# A minibinder against a Streptomyces STAS domain

A phenylalanine sits on one helix of the target, a STAS domain-containing protein from Streptomyces, in a nonpolar patch bordered by threonines and basic residues. All structures and binding outcomes described here are computed estimates, and none has been tested by experiment.

Target sequence: MVPSGGHSYEHVSDQVTVVTVVGDVDVYTAPYLRELLVELVNHGRVYLVLDMTTVDYLDSTGFGVVVSGLKRVRAHDGRMALVVPDERIRKIFRTTGLIKVFHLFDTVEPAVEFLGREASGVHG

Starting binder: SIFPSGMSVREIIRYLRRAKRRLERQLRRGRGLSPEEREDLIRDIAVLTVMIAEFERDDDEDDRRRRRRRRR

Here is the predicted structure of the unmutated complex.
């Protein structure tokens, strides 16, 4: 468990890590999440589920951290999936069109399964 | 694919810029918008602005990296 503002992670398989985002992601908390994502990628964890199940608020700073993590993972040939069940936050992804940028899921299990396939699957 | 849409980074940037312009037009033609709808548009435009900036930085870094590695 990483002591960084309550965010945590669990390696759920050899390939996939679930990052649990706790609390709001804003200008005050975003640096902790950013640092955690950097550390995971630096240690070879490049298939990341970002579990935002309990996140109630996500502003443009928070979106910035999320996209920064996506970019870092992509630079290492990995993938990121987001778990966003909160309808108010999902609406932001729909109205901005960010559903074309991020792989979104309602729950953790299908996100983990998706990334497991990406990590093990044949890429055409 | 890297993105669900299969788009490249440059295609994503163009797509997000088009989406931002669309929302900006909605805000400007804002007769009949509730205060909540107006606030949502402002927030969504701010989100798109940050996202575009982040992707543009990645694209610029790739260009600089390529320029540094070129030899004559």
């Amino acid at each position: 468990m990483v002591p960084s503002g309550g965010h945590s992670y669990e390696h759920v398989s050899d390939q996939v890590t679930v990052v649990t985002v706790v609390g709001d992601v804003d200008v005050y908390t975003a640096p902790y999440l950013r640092e955690l994502l950097v550390e995971l990628v630096n240690h070879g964890r490049v298939y990341l589920v970002l579990d935002m199940t309990t996140v109630d608020y996500l502003d443009s700073t928070g979106f910035g951290v999320v996209v920064s993590g996506l970019k870092r993972v992509r630079a290492h040939d990995g993938r990121m999936a987001l778990v966003v069940p909160d309808e108010r936050i999902r609406k932001i992804f729909r109205t901005t069109g960010l559903i074309k940028v991020f792989h979104l899921f309602d729950t953790v299990e299908p996100a983990v399964e998706f990334l497991g396939r990406e990590a093990s699957g044949v890429h055409g | 694919s890297i993105f669900p849409s299969g788009m490249s980074v440059r295609e994503i940037i163009r797509y997000l810029r088009r989406a931002k312009r669309r929302l900006e037009r909605q805000l400007r033609r804002g007769r009949g918008l509730s205060p909540e709808e107006r606030e949502d548009l402002i927030r969504d435009i701010a989100v798109l602005t940050v996202m575009i900036a982040e992707f543009e930085r990645d694209d610029d870094e790739d260009d600089r990296r390529r320029r540094r590695r070129r030899r004559r």

The binder's second helix lies across that phenylalanine, target Phe63, and nearby Val67 and Thr96. Its first helix and leading loop reach the target around Lys100 and Val101. Mutated residues always belong to the binder, and the residues they touch to the target.

1. Alanine in place of Tyr15 accompanies aspartate in place of Phe55. The first-helix tyrosine lies against Gly97 and Lys100, hydrogen-bonding to the Gly97 backbone; the second-helix phenylalanine touches Val67. Predicted binding moves sharply downward from the start. No reliable pose emerges, perhaps because two aromatic contacts disappear together.

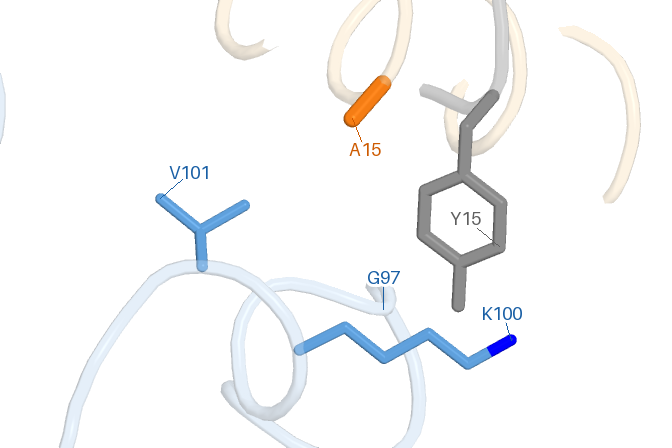
Alanine in place of Tyr15 near target Gly97 and Lys100, with the old side chain gray, the new one orange and target residues blue. Here and below, any dashes link polar atoms that lie close in one sampled model; some don't hold up in repeat predictions, and the text doesn't count them.

2. Tyrosine replaces Phe3 and leucine replaces Pro4 in the leading loop, where Phe3 touches Leu70, Arg74 and Val101, and Pro4 touches His103. Modeled binding parallels the starting design. Tyr3 finds no lasting partner, while Leu4 meets Lys100 and Val101, suggesting an adaptable loop.

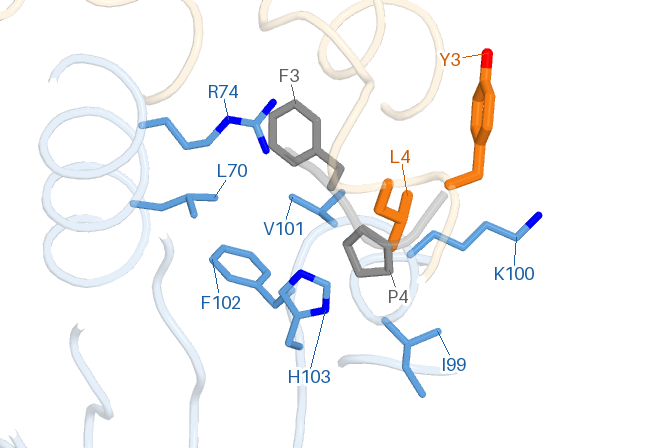
Tyrosine and leucine in place of Phe3 and Pro4, near target Arg74, Val101 and His103.

3. Alanine replaces Pro4, beside His103, and histidine replaces first-helix Leu23, which grazes Thr95. Predicted binding shows no clear change of direction. Ala4 touches Lys100 and Val101, and His23 hydrogen-bonds to the Thr95 backbone, with no evident net benefit.

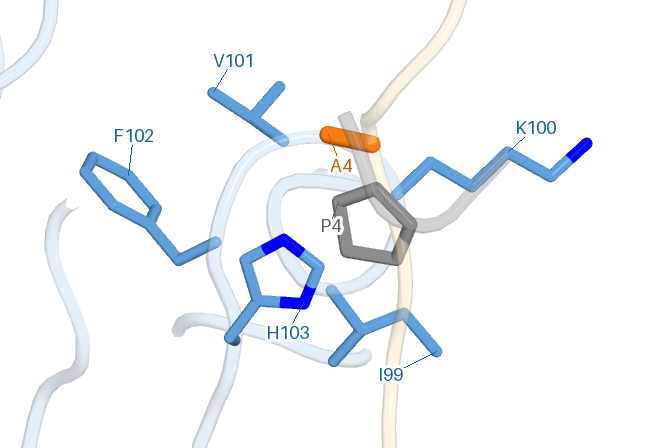
Alanine in place of Pro4, near target Lys100, Val101 and His103.

4. Tyrosine replaces Ser5, a loop residue without a stable partner, and lysine replaces Asp58, which rests against Lys71 from the loop after the second helix. The computed verdict is detrimental. Tyr5 reaches Leu70, Arg74, Arg79, His103 and the Met80 backbone, but Lys58 leaves Lys71. Repulsion between the lysines may outweigh the added contacts.

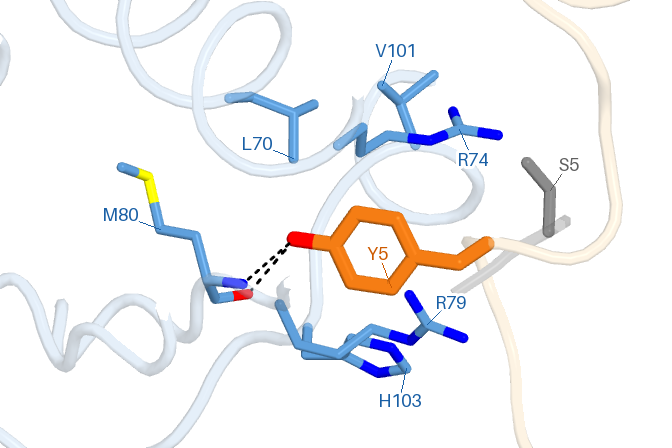
Tyrosine in place of Ser5 near target Arg74, Met80 and His103, with the old binder overlaid on the new pose.

5. Serine replaces Asp40 and tryptophan replaces Arg43 on the second helix. Asp40 forms a salt bridge with Lys91, and Arg43 lies against Ile92. In short, binding is expected to be much worse. Trp43 touches Tyr57, Asp59 and Ile92, while Ser40 holds nothing. The missing charge pair, the bulky ring or both may be responsible.

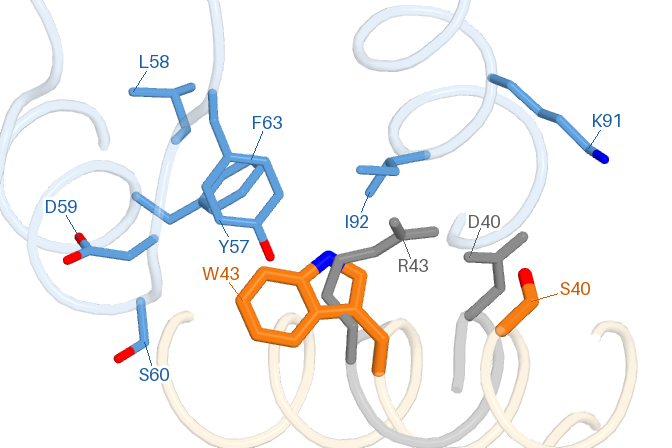
Serine and tryptophan in place of Asp40 and Arg43, near target Tyr57, Lys91 and Ile92.

6. Methionine replaces second-helix Leu48, which touches Thr96, and serine replaces Asp58, beside Lys71. Against the starting design, the predicted outcome is a large loss. Met48 still meets Thr96, and Ser58 only brushes Lys71. Leucine's branched shape or aspartate's charge may matter, but these contacts hardly explain so large an effect.

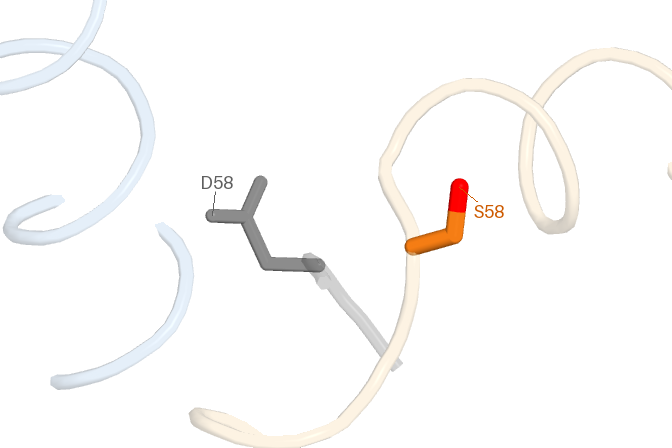
Serine in place of Asp58, with the old binder overlaid on the new pose.

7. Valine in place of Ala19 joins histidine in place of Leu23, first-helix positions that only skim Thr96 and Thr95, respectively. Modeled binding moves upward, and both mutations carry forward in the best design so far. Val19 settles against Thr96 and His23 bonds to the Thr95 backbone, although binder Tyr15 loses its hydrogen bond. Since His23 brings no evident gain in variant 3, valine's added nonpolar surface plausibly helps, alone or with the histidine.

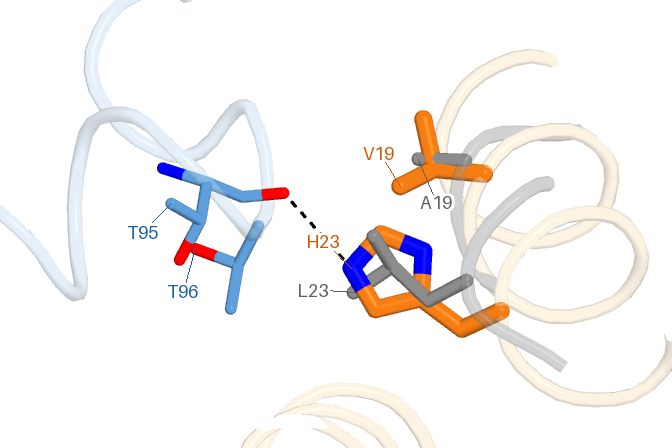
Valine and histidine in place of Ala19 and Leu23, near target Thr95 and Thr96.

8. Tyrosines replace Leu48, which rests on Thr96, and third-helix Asp62, which has no regular partner. In prediction, this variant greatly underperforms the best design so far. Its placement is uncertain; the space beside Thr96 may be too tight for a ring.

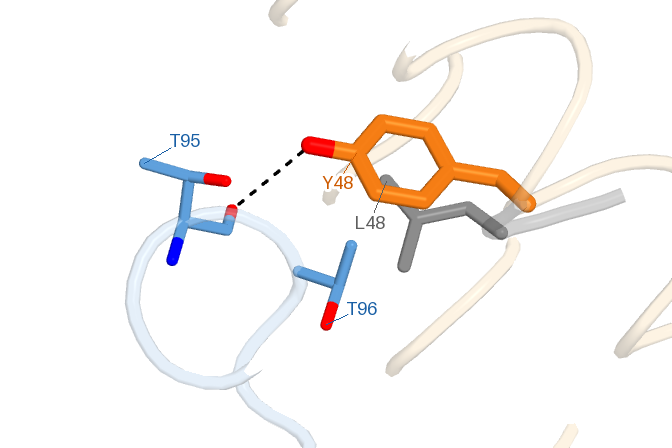
Tyrosine in place of Leu48, near target Thr95 and Thr96.

9. Tryptophan replaces second-helix Val47, now touching Phe63 and Thr96, and glutamine replaces Phe55, now touching Val67, Lys71 and Val101. The predicted direction is steeply downward. Trp47 spreads across Leu58, Asp59, Ser60, Phe63 and Ile92, and Gln55 hydrogen-bonds to Gly64, Ser68 and Lys71. The binder shifts and its leading loop loses contacts with Arg74 and Val101, so the new interactions seem to cost overall fit.

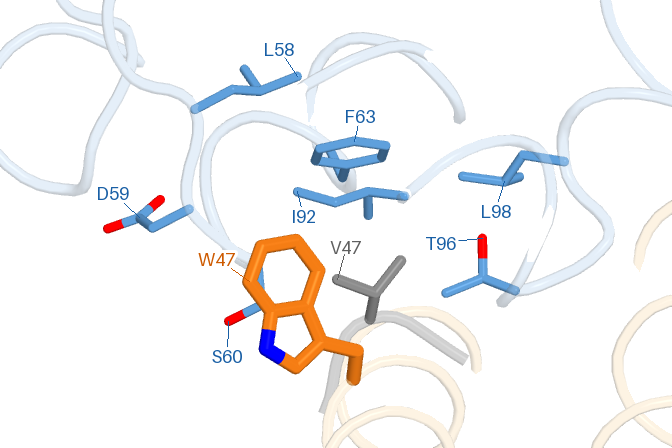
Tryptophan in place of Val47, near target Ser60, Phe63 and Ile92.

10. Tryptophan replaces Phe3, against Leu70, Arg74 and Val101, and lysine replaces Leu48, against Thr96. The modeled verdict is strongly detrimental. No dependable complex results, and burying a charge where leucine sat is one plausible cause.

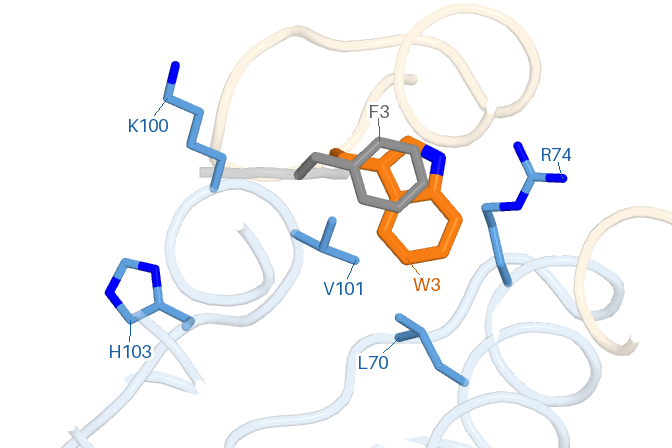
Tryptophan in place of Phe3, near target Leu70, Arg74 and Val101.

11. Tyrosine replaces Arg43, beside Ile92, and histidine replaces third-helix Arg69, which makes no sustained contact. Put briefly, much worse binding is expected. Tyr43 touches Tyr57, Leu58, Asp59, Phe63 and Ile92 and bonds to the Leu58 backbone. These additions do not explain the loss, though arginine's charge may suit the neighborhood of target Asp59 better than either ring tried.

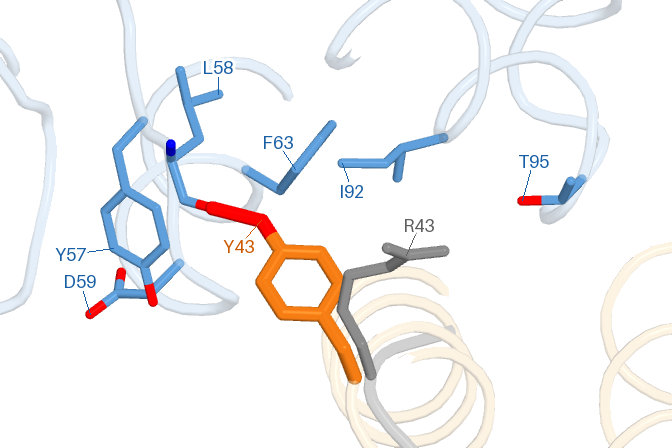
Tyrosine in place of Arg43, near target Tyr57, Leu58 and Asp59.

12. Leucine replaces Phe3, against Leu70, Arg74 and Val101, and aspartate replaces second-helix Glu54, which touches Val67 and bonds through its backbone to Lys71. Compared with the best design so far, the predicted outcome is a wash. The pose shifts and Leu3 disengages, but Asp54 keeps both interactions, probably because neither requires the longer side chain.

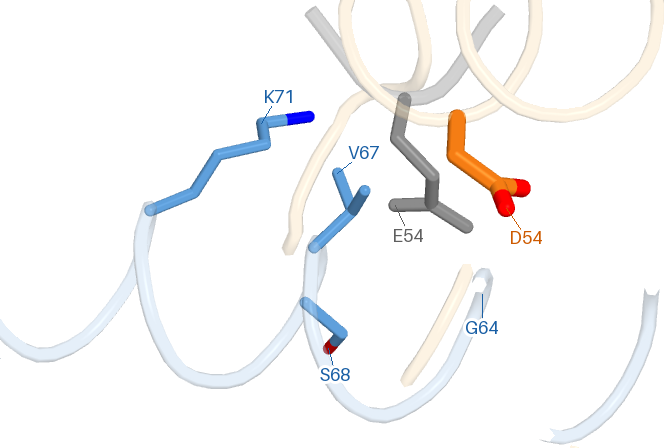
Aspartate in place of Glu54, near target Val67 and Lys71.

13. Tryptophan replaces Ser5, now hydrogen-bonded to the Lys100 backbone, and aspartate replaces second-helix Met51, which lies among Phe63, Val67, Leu98 and Phe102. Computed binding moves far downward. No convincing pose appears. A carboxylate would likely pay heavily for shedding water in this nonpolar patch, though the tryptophan may contribute.

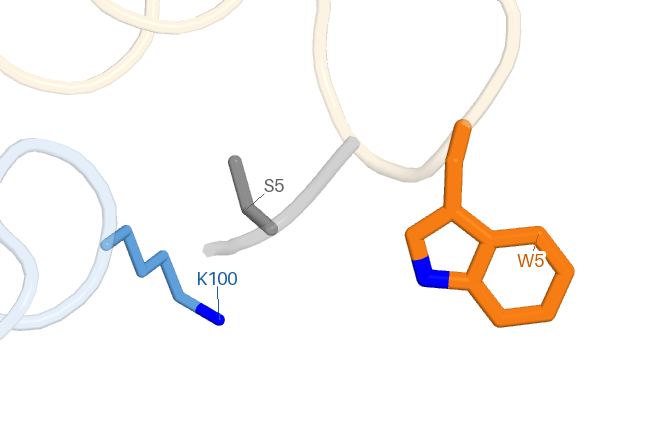
Tryptophan in place of Ser5 near target Lys100, with the variant overlaid on the earlier pose.

14. Alanine replaces Ser5, bonded to Lys100, and leucine replaces Tyr15, against Gly97 and Lys100. The variant is predicted to underperform the best design so far. Ala5 loses contact, and Leu15 retains only Lys100. A flat ring may cover the glycine better than a branched chain can, but the two mutations' effects cannot be separated.

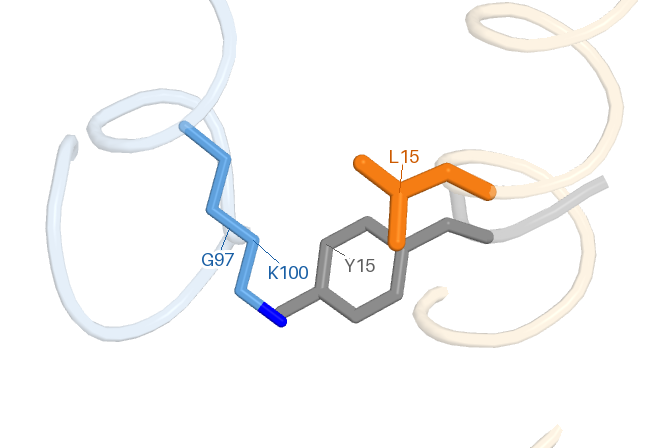
Leucine in place of Tyr15, near target Gly97 and Lys100.

15. Proline replaces Ser5, bonded to Lys100, and alanine replaces Met51, among Phe63, Val67, Leu98 and Phe102. The predicted direction is upward, and both mutations join the best design so far. Pro5 has no firm partner, and Ala51 only grazes Val67 and Leu98. Elsewhere, binder Glu54 gains a salt bridge with Arg34 and contact with Gly64, while binder Met7 bonds through its backbone to Arg74, which binder Phe3 leaves. A smaller side chain may let the helix settle differently, and proline may reshape the loop; neither effect is isolated.

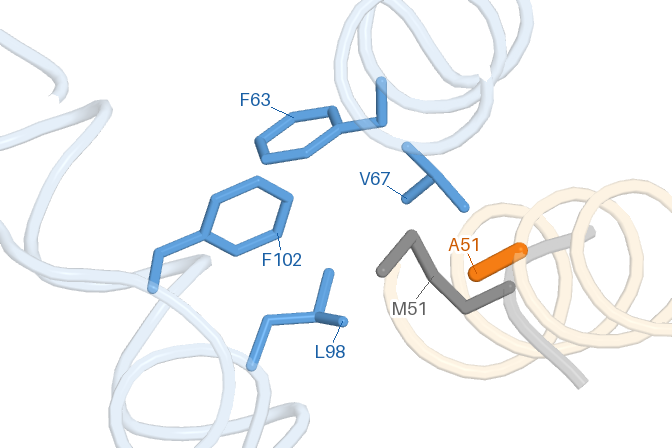
Alanine in place of Met51, near target Phe63, Val67, Leu98 and Phe102.

16. Alanine replaces Val47, now against Ser60, Phe63 and Thr96, and tryptophan replaces third-helix Arg67, which lacks a consistent partner. The computed verdict is unfavorable. Ala47 keeps only Phe63 and Trp67 stays unengaged, so reduced packing at position 47 is the likelier cause.

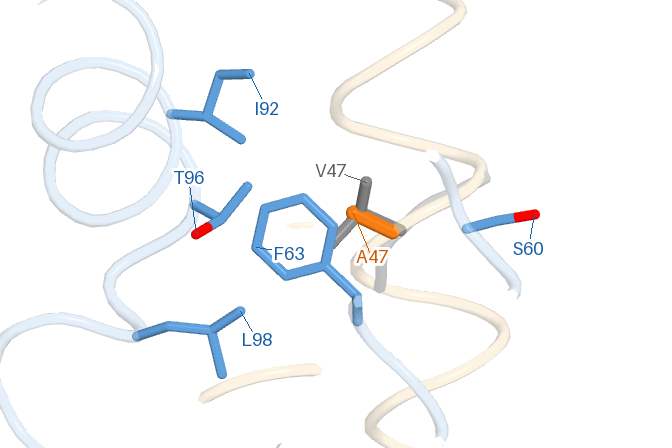
Alanine in place of Val47, near target Ser60, Phe63 and Thr96.

17. Tyrosine replaces Phe3, now resting on Phe114, and isoleucine replaces Val47, against Ser60, Phe63 and Thr96. In brief, little change in binding is expected. Tyr3 brushes Arg74 and Asp77, while Ile47 keeps valine's partners, presumably through its similar branched shape.

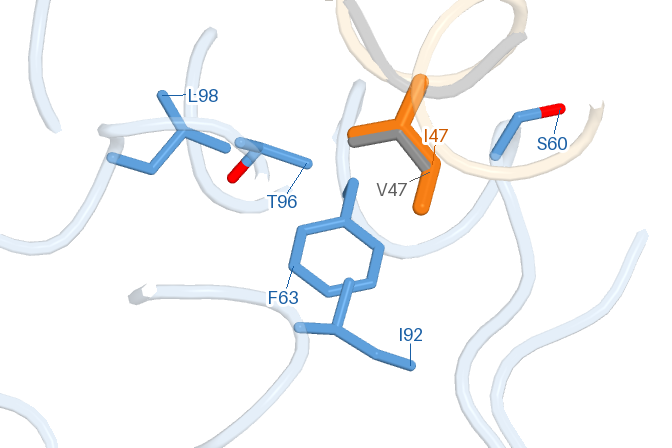
Isoleucine in place of Val47, near target Ser60, Phe63 and Thr96.

18. Tyrosine in place of Phe3, beside Phe114, accompanies histidine in place of Tyr15, beside Gly97 and Lys100. Against the best design so far, the modeled outcome is about even. Tyr3 holds no lasting contact, while His15 keeps both partners and bonds to the Gly97 backbone. Another flat, polar ring apparently serves here.

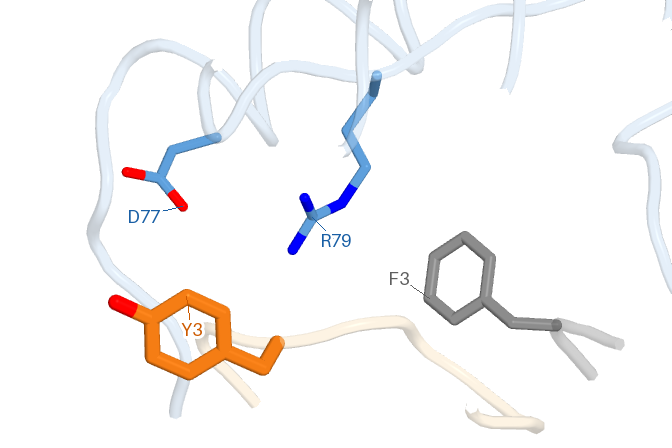
Tyrosine in place of Phe3 near target Asp77 and Arg79, with the old binder overlaid on the new pose.

The best design overall is variant 15, predicted to bind better than the start. It carries proline in place of Ser5, valine in place of Ala19, histidine in place of Leu23 and alanine in place of Met51.

Final binder: SIFPPGMSVREIIRYLRRVKRRHERQLRRGRGLSPEEREDLIRDIAVLTVAIAEFERDDDEDDRRRRRRRRR

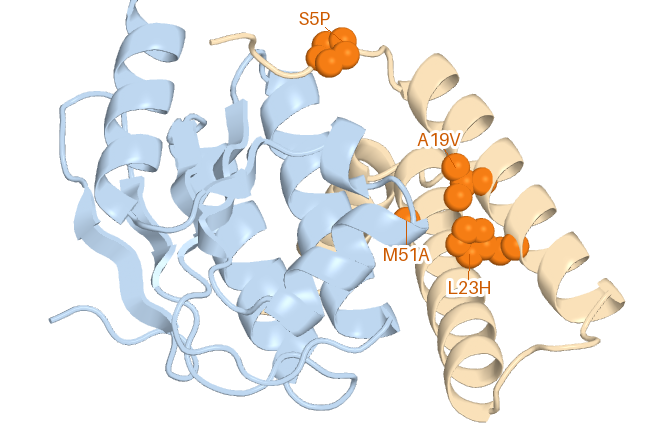
The final complex, with the target pale blue, the binder pale orange and side chains that differ from the start as orange spheres.

The predictions favor a binder that meets this target with moderately sized nonpolar side chains: valine or isoleucine at 47 against Phe63, and leucine at 48 and valine at 19 against Thr96. They also favor phenylalanine at 55 over Val67, a tyrosine or histidine ring at 15 over Gly97, and alanine at 51 together with proline at 5. Around this core, the favored design pairs binder Asp40 with target Lys91, binder Glu54 with target Arg34, and binder His23 and Asp44 with target Thr95, while binder Arg43 lies against target Ile92. Binder positions 3 and 4 appear tolerant.

Because the mutations come in pairs, each preference is an inference. The predictions argue against charges at binder positions 48, 51 and 55, aromatic rings at 43, 47 and 48, shrinking Val47, and removing the acids at 40 and 58. They favor side chains that fit the available space over larger ones that merely touch more of the target.